Design review of a nanobody against an HPt domain-containing protein

The starting design is a 119-residue nanobody (VHH) that lies across the helices of its target, an HPt domain-containing protein, using all three CDR loops and part of its framework.

Target sequence: MSDGEAFDLPENASEYVDVETFEQILEMDDGDPEREFSRGLVIGFFEQAESTFDEMDGSIHKKDLAQLSSLGHFLKGSSATLGLFRVRDTCEKIQHLGALKDESGNLDIKEEEALRKITKLLPKMKQDYKAAEDWLKVFFEVEDEENDEPDDPKPLRAEPKAT

Starting nanobody: EVQLLESGGGEVQPGGSLRLSCAASGFTFSNNQMSWYRQAPGKQREWVSHINSKDITIYAESVKGRFTISRDNAKNTLYLQMSSLRAEDTAVYYCARLRWLPSGFELVWGQGTLVTVKP

In silico complex, binder last:
């Protein structure tokens, strides 16, 4: 009973994940109380999701709607498998918009409108993702990056040139 | 075809060190996230360490401060430097590539290399 009964998810879990779906991931641990296997899967998801967001940003800059549709498709499926329902739902909208359909996939729209809508959706999706990621990190007891580099962030702010 | 071949396992005394290697082929190594897992006799396979495509590393609590994951993209090789080894580190160690896909995820494993820490 310890493994099956030990899916004592925090009471706020349904705010961040589809509980039934997420428990299917936890079942892959086969009763391991440390959840090492599922933790490894989720850590891998974090890097791939961040890479996908970076590619979406680049595709918006290039106005590459076909790539945006493809990226939406990839992240939709993986988000659905992990139970990230808000990210999944936005990815579906992006998939449709990148295919020059409205968000529901029913009506045709023009390229400029599709790009404008995707540009508005991406920051909202990143916010929803960050909330779910933070919850997952607490649940799995995952610390942030660990390496030998100093704790200086990579500069997003360029320093003025010095001569 | 994706292939992962671990090596460097062996017998060591407690407190000793070993360096594991994983030779990778069949994919663009530098663009991929990689992990080490281990499986002790009679136990489930467990995650040990992870390195992403930007060389950011994460470790299981049981190995923090003792193990270091790294990679050499020129040699398509993943490494696990193990130090301060303990009897509970005895296991078959596996190199793995994880990809999330639209329909789920894919894990590809090597055959493993045995590490034995003798009391």
């Amino acid at each position: 009973m310890s493994d099956g009964e030990a899916f004592d998810l925090p009471e706020n879990a349904s705010e961040y994940v589809d509980v039934e779906t997420f428990e299917q991931i936890l079942e892959m641990d086969d009763g391991d109380p440390e959840r090492e296997f599922s933790r490894g899967l989720v850590i891998g998801f974090f890097e791939q999701a961040e890479s996908t967001f970076d590619e979406m940003d680049g595709s918006i800059h290039k106005k590459d709607l076909a790539q945006l549709s493809s990226l939406g498709h990839f992240l939709k499926g993986s988000s659905a498998t992990l139970g990230l329902f808000r990210v999944r739902d936005t990815c579906e909208k992006i998939q449709h918009l990148g295919a020059l359909k409205d968000e529901s996939g029913n009506l045709d729209i023009k390229e400029e409108e599709a790009l404008r809508k995707i540009t508005k959706l991406l920051p909202k999706m990143k916010q929803d993702y960050k909330a779910a990621e933070d919850w997952l990190k607490v649940f799995f007891e995952v610390e942030d990056e660990e390496n030998d580099e100093p704790d200086d962030p990579k500069p997003l702010r360029a320093e003025p040139k010095a001569t | 075809e994706v292939q992962l071949l671990e090596s460097g396992g062996g017998e060591v005394q407690p407190g000793g060190s070993l360096r594991l290697s994983c030779a990778a082929s069949g994919f663009t190594f530098s663009n991929n996230q990689m992990s080490w897992y281990r499986q002790a006799p009679g136990k489930q396979r467990e995650w040990v360490s992870h390195i992403n495509s930007k060389d950011i590393t994460i470790y299981a609590e049981s190995v923090k401060g003792r193990f270091t994951i790294s990679r050499d993209n020129a040699k398509n090789t993943l490494y696990l430097q193990m130090s301060s080894l303990r009897a509970e580190d005895t296991a078959v160690y596996y190199c793995a590539r994880l990809r999330w896909l639209p329909s789920g995820f894919e894990l590809v494993w090597g055959q493993g290399t045995l590490v034995t820490v003798k009391p």

All structures and outcomes here are computed rather than measured, with each change in binding reflecting how a predicted interface is rated. Numbering is sequential along each chain and follows no antibody scheme.

In CDR3, Trp100 sits among the target's Leu41, Phe45, Ser78, Thr81 and Leu82, while the binder's Leu98, Pro102 and Phe105 cover nearby surface. CDR1 and CDR2 meet target Glu47, and framework Trp47 lies against target Glu36, Arg39, Gly40 and Ile43. All mutations are in the nanobody.

1. Q33E comes out far behind the starting design in the prediction. In CDR1, Gln33 hydrogen-bonds to target Glu47 and to the backbone of target Gly44. Glutamate cannot donate such bonds and would put a negative charge beside Glu47, which may be why the variant has no reliable pose.

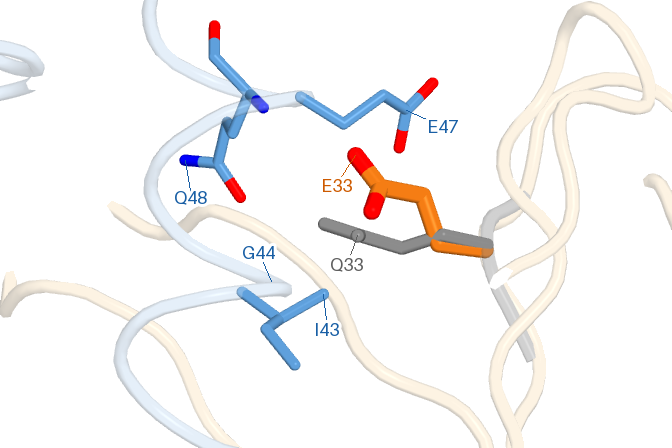
Q33E laid onto the earlier pose near target Gly44 and Glu47, with the old side chain gray, the new one orange and target residues blue. Here and below, any dashes link polar atoms that lie close in one sampled model; the text follows the consensus of the predictions, so the two can differ.

2. With R99I, predicted affinity decreases. Arg99 in CDR3 only grazes target Gln48, yet the variant cannot be placed with confidence. So light a contact does not explain the loss.

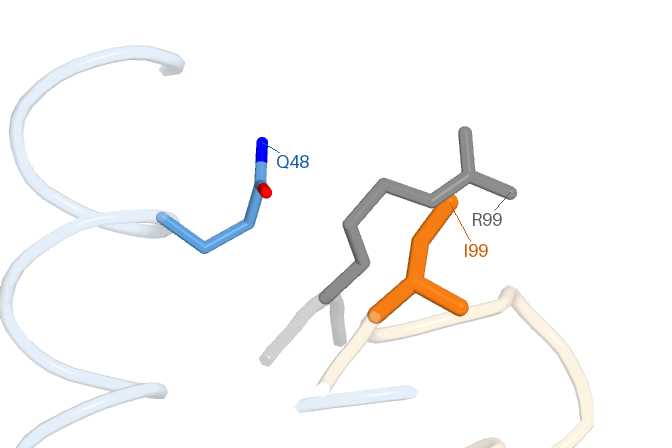
R99I beside target Gln48.

3. S53G/T57Q/P102K/S103T is strongly disfavored by the calculation, and its placement is uncertain. Before mutation, Ser53 hydrogen-bonds to target Glu47 and Pro102 rests on target His73 and Phe74, while Thr57 and Ser103 are peripheral. Losing the serine hydroxyl or the proline's rigidity could matter, but the effects cannot be separated here.

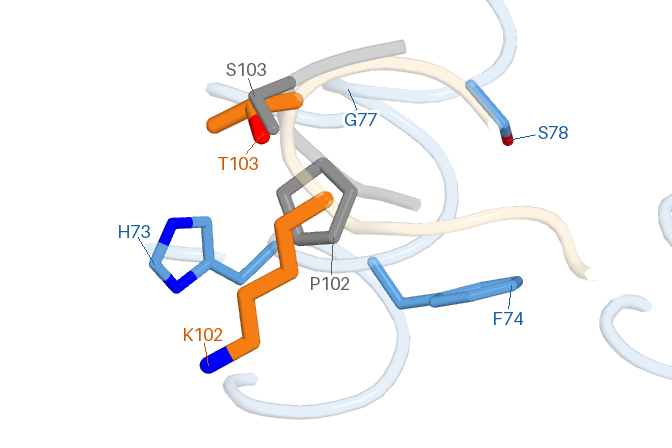
P102K and S103T near target His73, Phe74, Gly77 and Ser78.

4. For S53G alone, the predicted effect is negative. Ser53 in CDR2 bonds to target Glu47 through both backbone and side chain. Glycine removes the hydroxyl and may loosen the loop, and no dependable pose emerges. The loss is smaller than in variant 3, suggesting that the other mutations there add a cost.

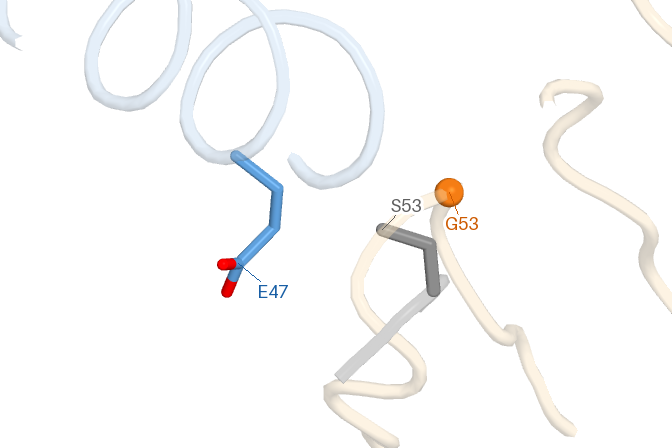
S53G beside target Glu47.

5. T57A/L98F/F105T/L107Y comes out about level with the starting design in the prediction and is not kept. The nanobody sits differently: residue 98 moves from target Leu41 and Gly44 to Glu36 and Phe37, and residue 107 from target Phe37 to Pro155, Leu156 and Ala158. Thr105 lacks phenylalanine's contacts with target Met28 and Leu41, and Ala57 just brushes Met28. This says little about how the mutations suit the original pose.

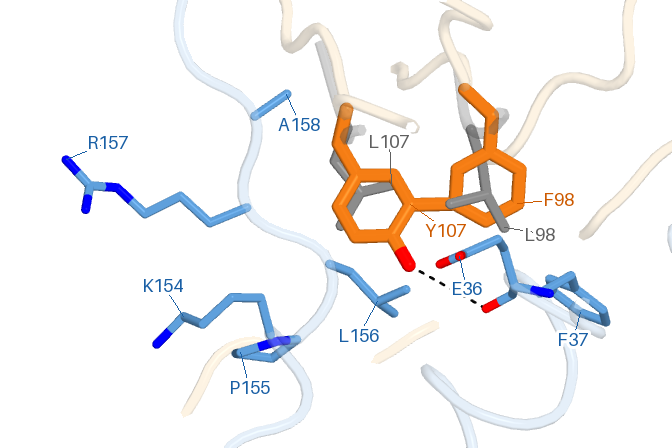
L107Y and L98F with target Glu36, Phe37 and Lys154 through Ala158, the old binder laid onto the new pose.

6. L98F by itself sharply decreases predicted affinity. Leu98 fits against target Leu41 and Gly44, close to the helix backbone, where an aromatic ring may be too bulky. No clear pose is found, and the tolerance of Phe98 in variant 5 may depend on that variant's different arrangement.

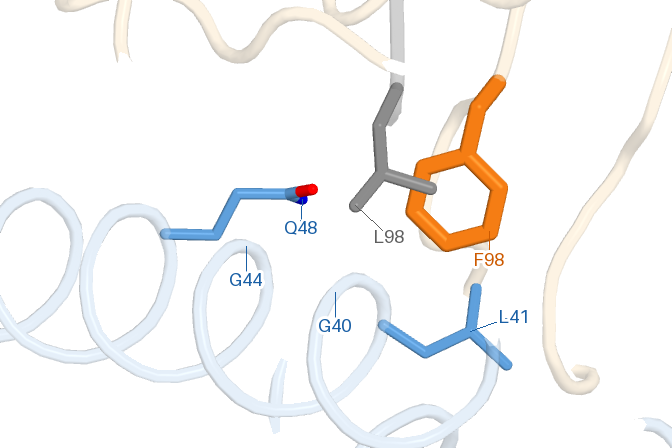
L98F near target Gly40, Leu41, Gly44 and Gln48.

7. N31K/M34I/I58F/F105Y falls far behind in the prediction. Asn31 and Met34 have no lasting target contact, whereas Ile58 leans on target Ile43 and Phe105 on target Met28 and Leu41. With simultaneous changes and no trustworthy pose, the loss cannot be assigned to any one mutation.

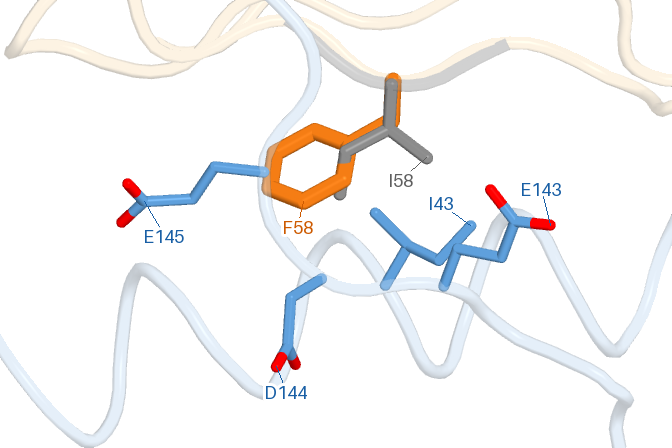
I58F laid onto the earlier pose, near target Ile43 and Glu143 through Glu145.

8. The predicted effect of W100V is strongly negative. Trp100 fills a largely nonpolar site around target Leu41, Phe45 and Leu82, and its ring NH bonds to the Leu41 backbone. Valine has neither the reach nor that donor, which probably explains why the variant finds no convincing placement.

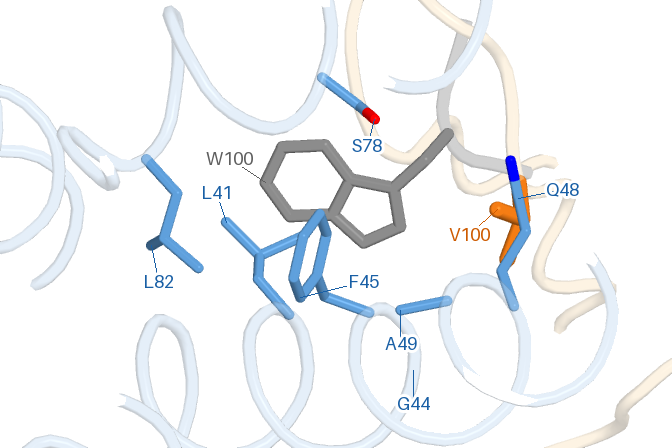
W100V laid onto the earlier pose, among target Leu41, Phe45, Gln48, Ser78 and Leu82.

9. T57N leaves predicted affinity essentially unchanged and is not carried forward. Thr57 only skims target Glu146 and Asn147, and asparagine makes no consistent contact, so this side chain appears to contribute little.

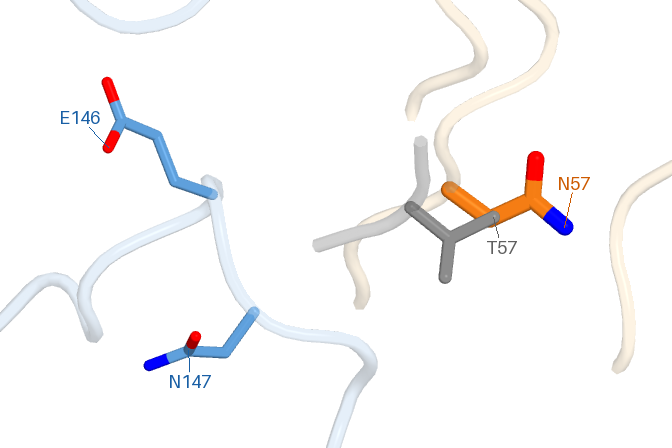
T57N near target Glu146 and Asn147.

10. I56N is neither favored nor disfavored by the calculation. Ile56 has no regular partner on the target, and asparagine comes only marginally within reach of target Asn147 and Asp148. The starting design remains the best design so far.

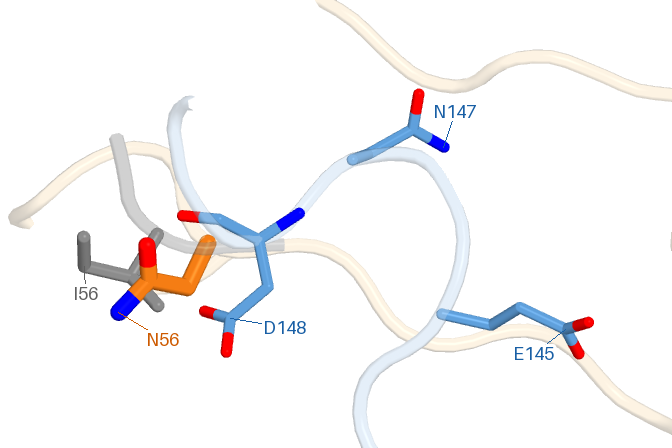
I56N near target Glu145, Asn147 and Asp148.

11. F29L/D55G/I58L/R99L has a roughly neutral predicted effect and is not kept. Leu58 preserves the contact with target Ile43, residues 29 and 55 stay out of the interface, and Leu99 loses the faint contact with target Gln48. The pose shifts, ending Gln33's packing against target Glu47 but also parting binder Glu46 from the like-charged target Glu36. These changes may offset each other.

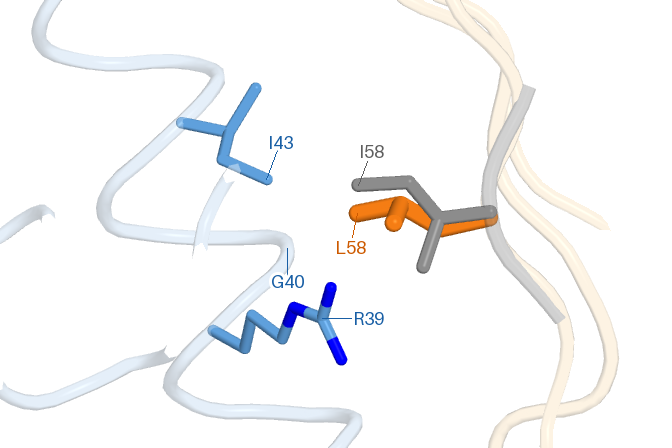
I58L with target Arg39, Gly40 and Ile43, the old binder laid onto the new pose.

12. F105V brings a large decrease in predicted affinity. Phe105 covers the hydrophobic side chains of target Met28 and Leu41. Valine is also nonpolar but is probably too short to span them, although the variant's pose is too uncertain to confirm this.

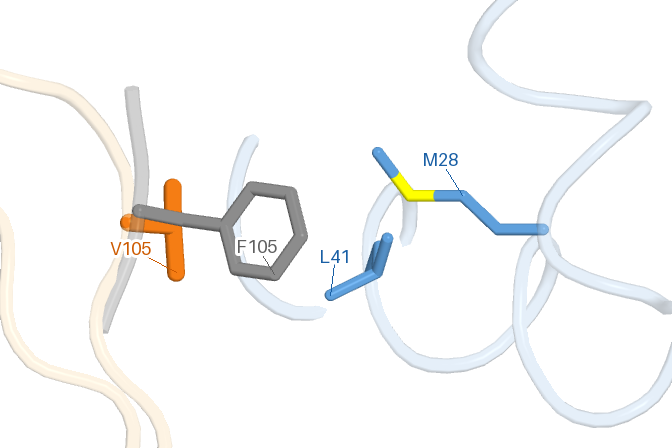
F105V laid onto the earlier pose, beside target Met28 and Leu41.

13. F29L/I58L/R99L/F105Y comes out behind in the prediction. The nanobody takes a different pose, in which Leu58 leaves target Ile43 for Ile25, Met28 and Phe37, and the binder's Leu29, Leu99 and Tyr105 make no persistent contact. Comparison with variant 11 suggests that tyrosine's hydroxyl suits the nonpolar patch under Phe105 poorly, but the two variants also differ at position 55.

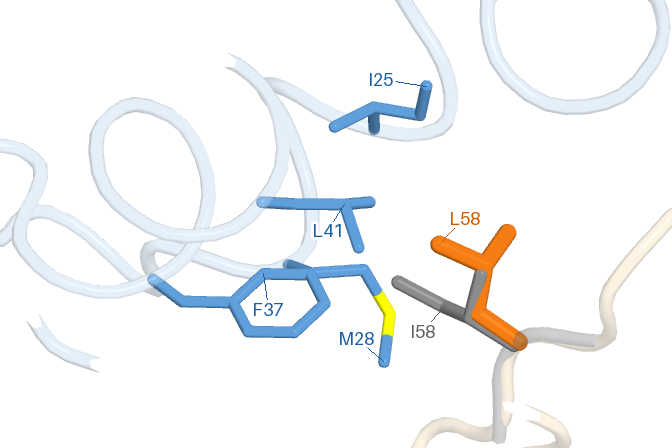
I58L with target Ile25, Met28, Phe37 and Leu41, the old binder laid onto the new pose.

14. T28A/S53T/L101T/P102S comes out ahead in the prediction and becomes the best design so far. Thr53 keeps a side-chain hydrogen bond to target Glu47, though the backbone bond is lost. Ser102 stays against target His73 but gives up proline's contact with Phe74. Thr101, like leucine before it, lightly brushes target Phe74, Gly77 and Ser78, and residue 28 remains outside the interface. The contacts do not clearly explain the gain, and all four mutations are carried forward together.

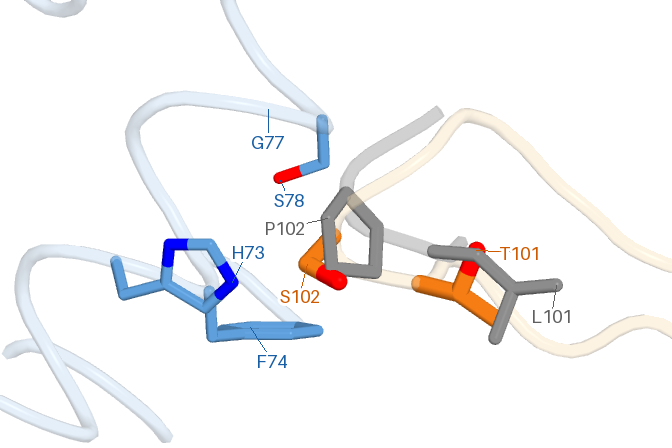
P102S and L101T near target His73, Phe74, Gly77 and Ser78.

15. Adding I58F greatly increases predicted affinity, making this the best design so far. Where isoleucine meets only target Ile43, phenylalanine lies across Arg39, Gly40 and Ile43, plausibly because the glycine leaves room for a flat ring on the helix. The pose shifts: Trp100 gains target Phe74, the backbone of Tyr59 bonds to target Glu36, and Trp47 trades target Gly40 for Phe37, which the binder's Tyr37 and Leu107 release. The loss in variant 7, which also contains I58F, therefore probably reflects its other mutations or the earlier background.

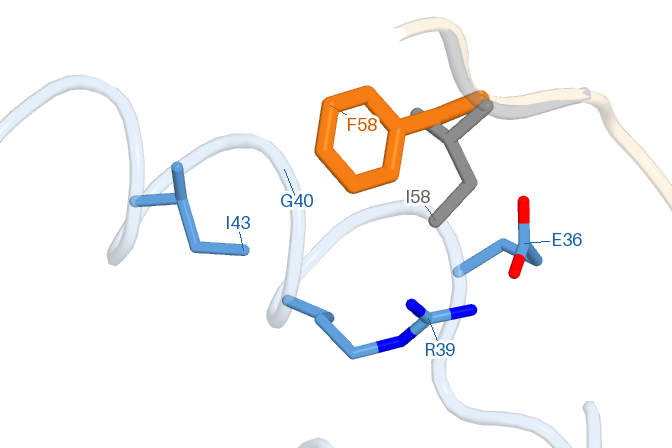
I58F with target Glu36, Arg39, Gly40 and Ile43, the old binder laid onto the new pose.

16. The calculation strongly disfavors S102V. In the best design so far, Ser102 both touches target His73 and hydrogen-bonds to it. Valine contacts His73 and Phe74, as the original proline does, but loses the bond. A small polar side chain seems more useful here than added nonpolar contact, and serine stays.

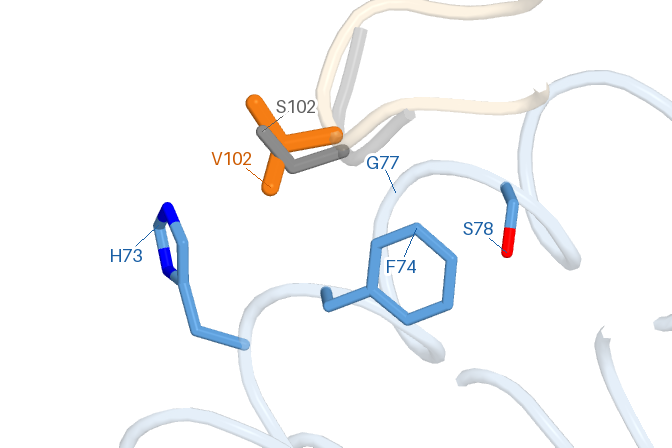
S102V near target His73, Phe74, Gly77 and Ser78.

17. With F58H, the predicted effect is negative. Histidine retains target Ile43 but loses Arg39 and Gly40. The pose shifts, restoring some of the original framework contacts while breaking the bonds from Thr53 to target Glu47 and from Tyr59 to target Glu36. The smaller, more polar ring apparently covers this helix less well, and phenylalanine is retained.

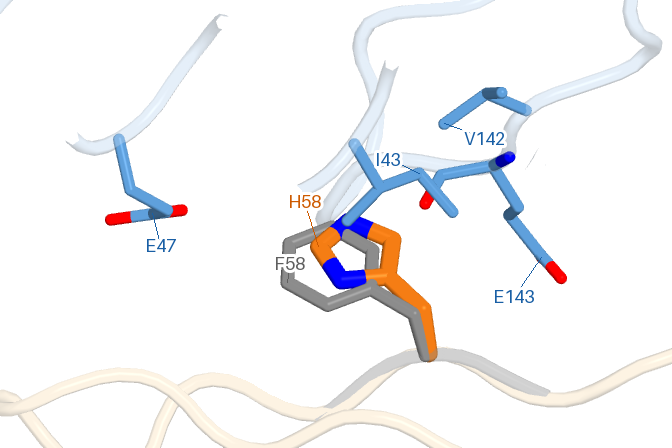
F58H with target Ile43, Glu47, Val142 and Glu143, the old binder laid onto the new pose.

18. W100L lands far behind in the prediction. Trp100 now contacts target Leu41, Phe45, Gln48, Phe74, Ser78, Thr81 and Leu82, whereas the leucine variant has no well-defined pose. As with valine, hydrophobicity alone appears unable to replace the broad indole ring and its bond to the Leu41 backbone.

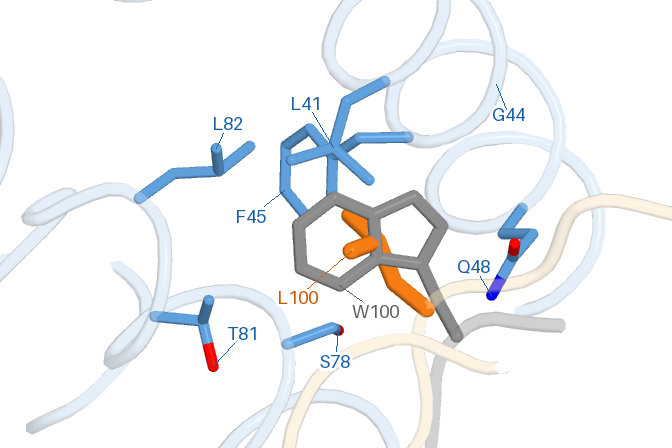
W100L among target Leu41, Phe45, Gln48, Ser78, Thr81 and Leu82.

The best design overall is variant 15, which carries T28A/S53T/I58F/L101T/P102S. It comes out far ahead of the starting design in the prediction, with a confidently modelled interface.

Final nanobody: EVQLLESGGGEVQPGGSLRLSCAASGFAFSNNQMSWYRQAPGKQREWVSHINTKDITFYAESVKGRFTISRDNAKNTLYLQMSSLRAEDTAVYYCARLRWTSSGFELVWGQGTLVTVKP

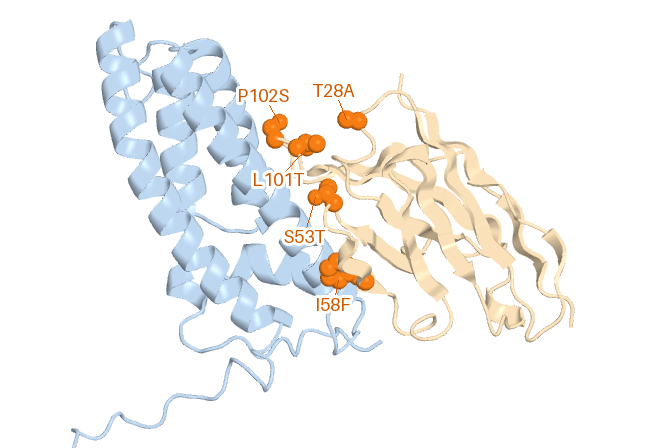
The final complex, with the target pale blue, the binder pale orange and side chains that differ from the start as orange spheres.

For this target, the predictions favor a binder anchored by Trp100, which fills the site around target Leu41, Phe45 and Leu82 and bonds to the Leu41 backbone. Beside it they favor Leu98 against target Leu41 and Phe105 across target Met28 and Leu41. In CDR2, Phe58 over target Arg39, Gly40 and Ile43 does better than isoleucine or histidine.

Around these nonpolar contacts, the predictions favor small hydroxyl side chains: serine or threonine at 53 for target Glu47, and serine at 102 for target His73. Positions 56 and 57 each accept asparagine with little predicted effect. The changes they disfavor are smaller aliphatic residues at 100 or 105, phenylalanine at 98 in this pose, glutamate at 33 near target Glu47, glycine at 53, valine at 102 and, for reasons the contacts leave unclear, isoleucine at 99.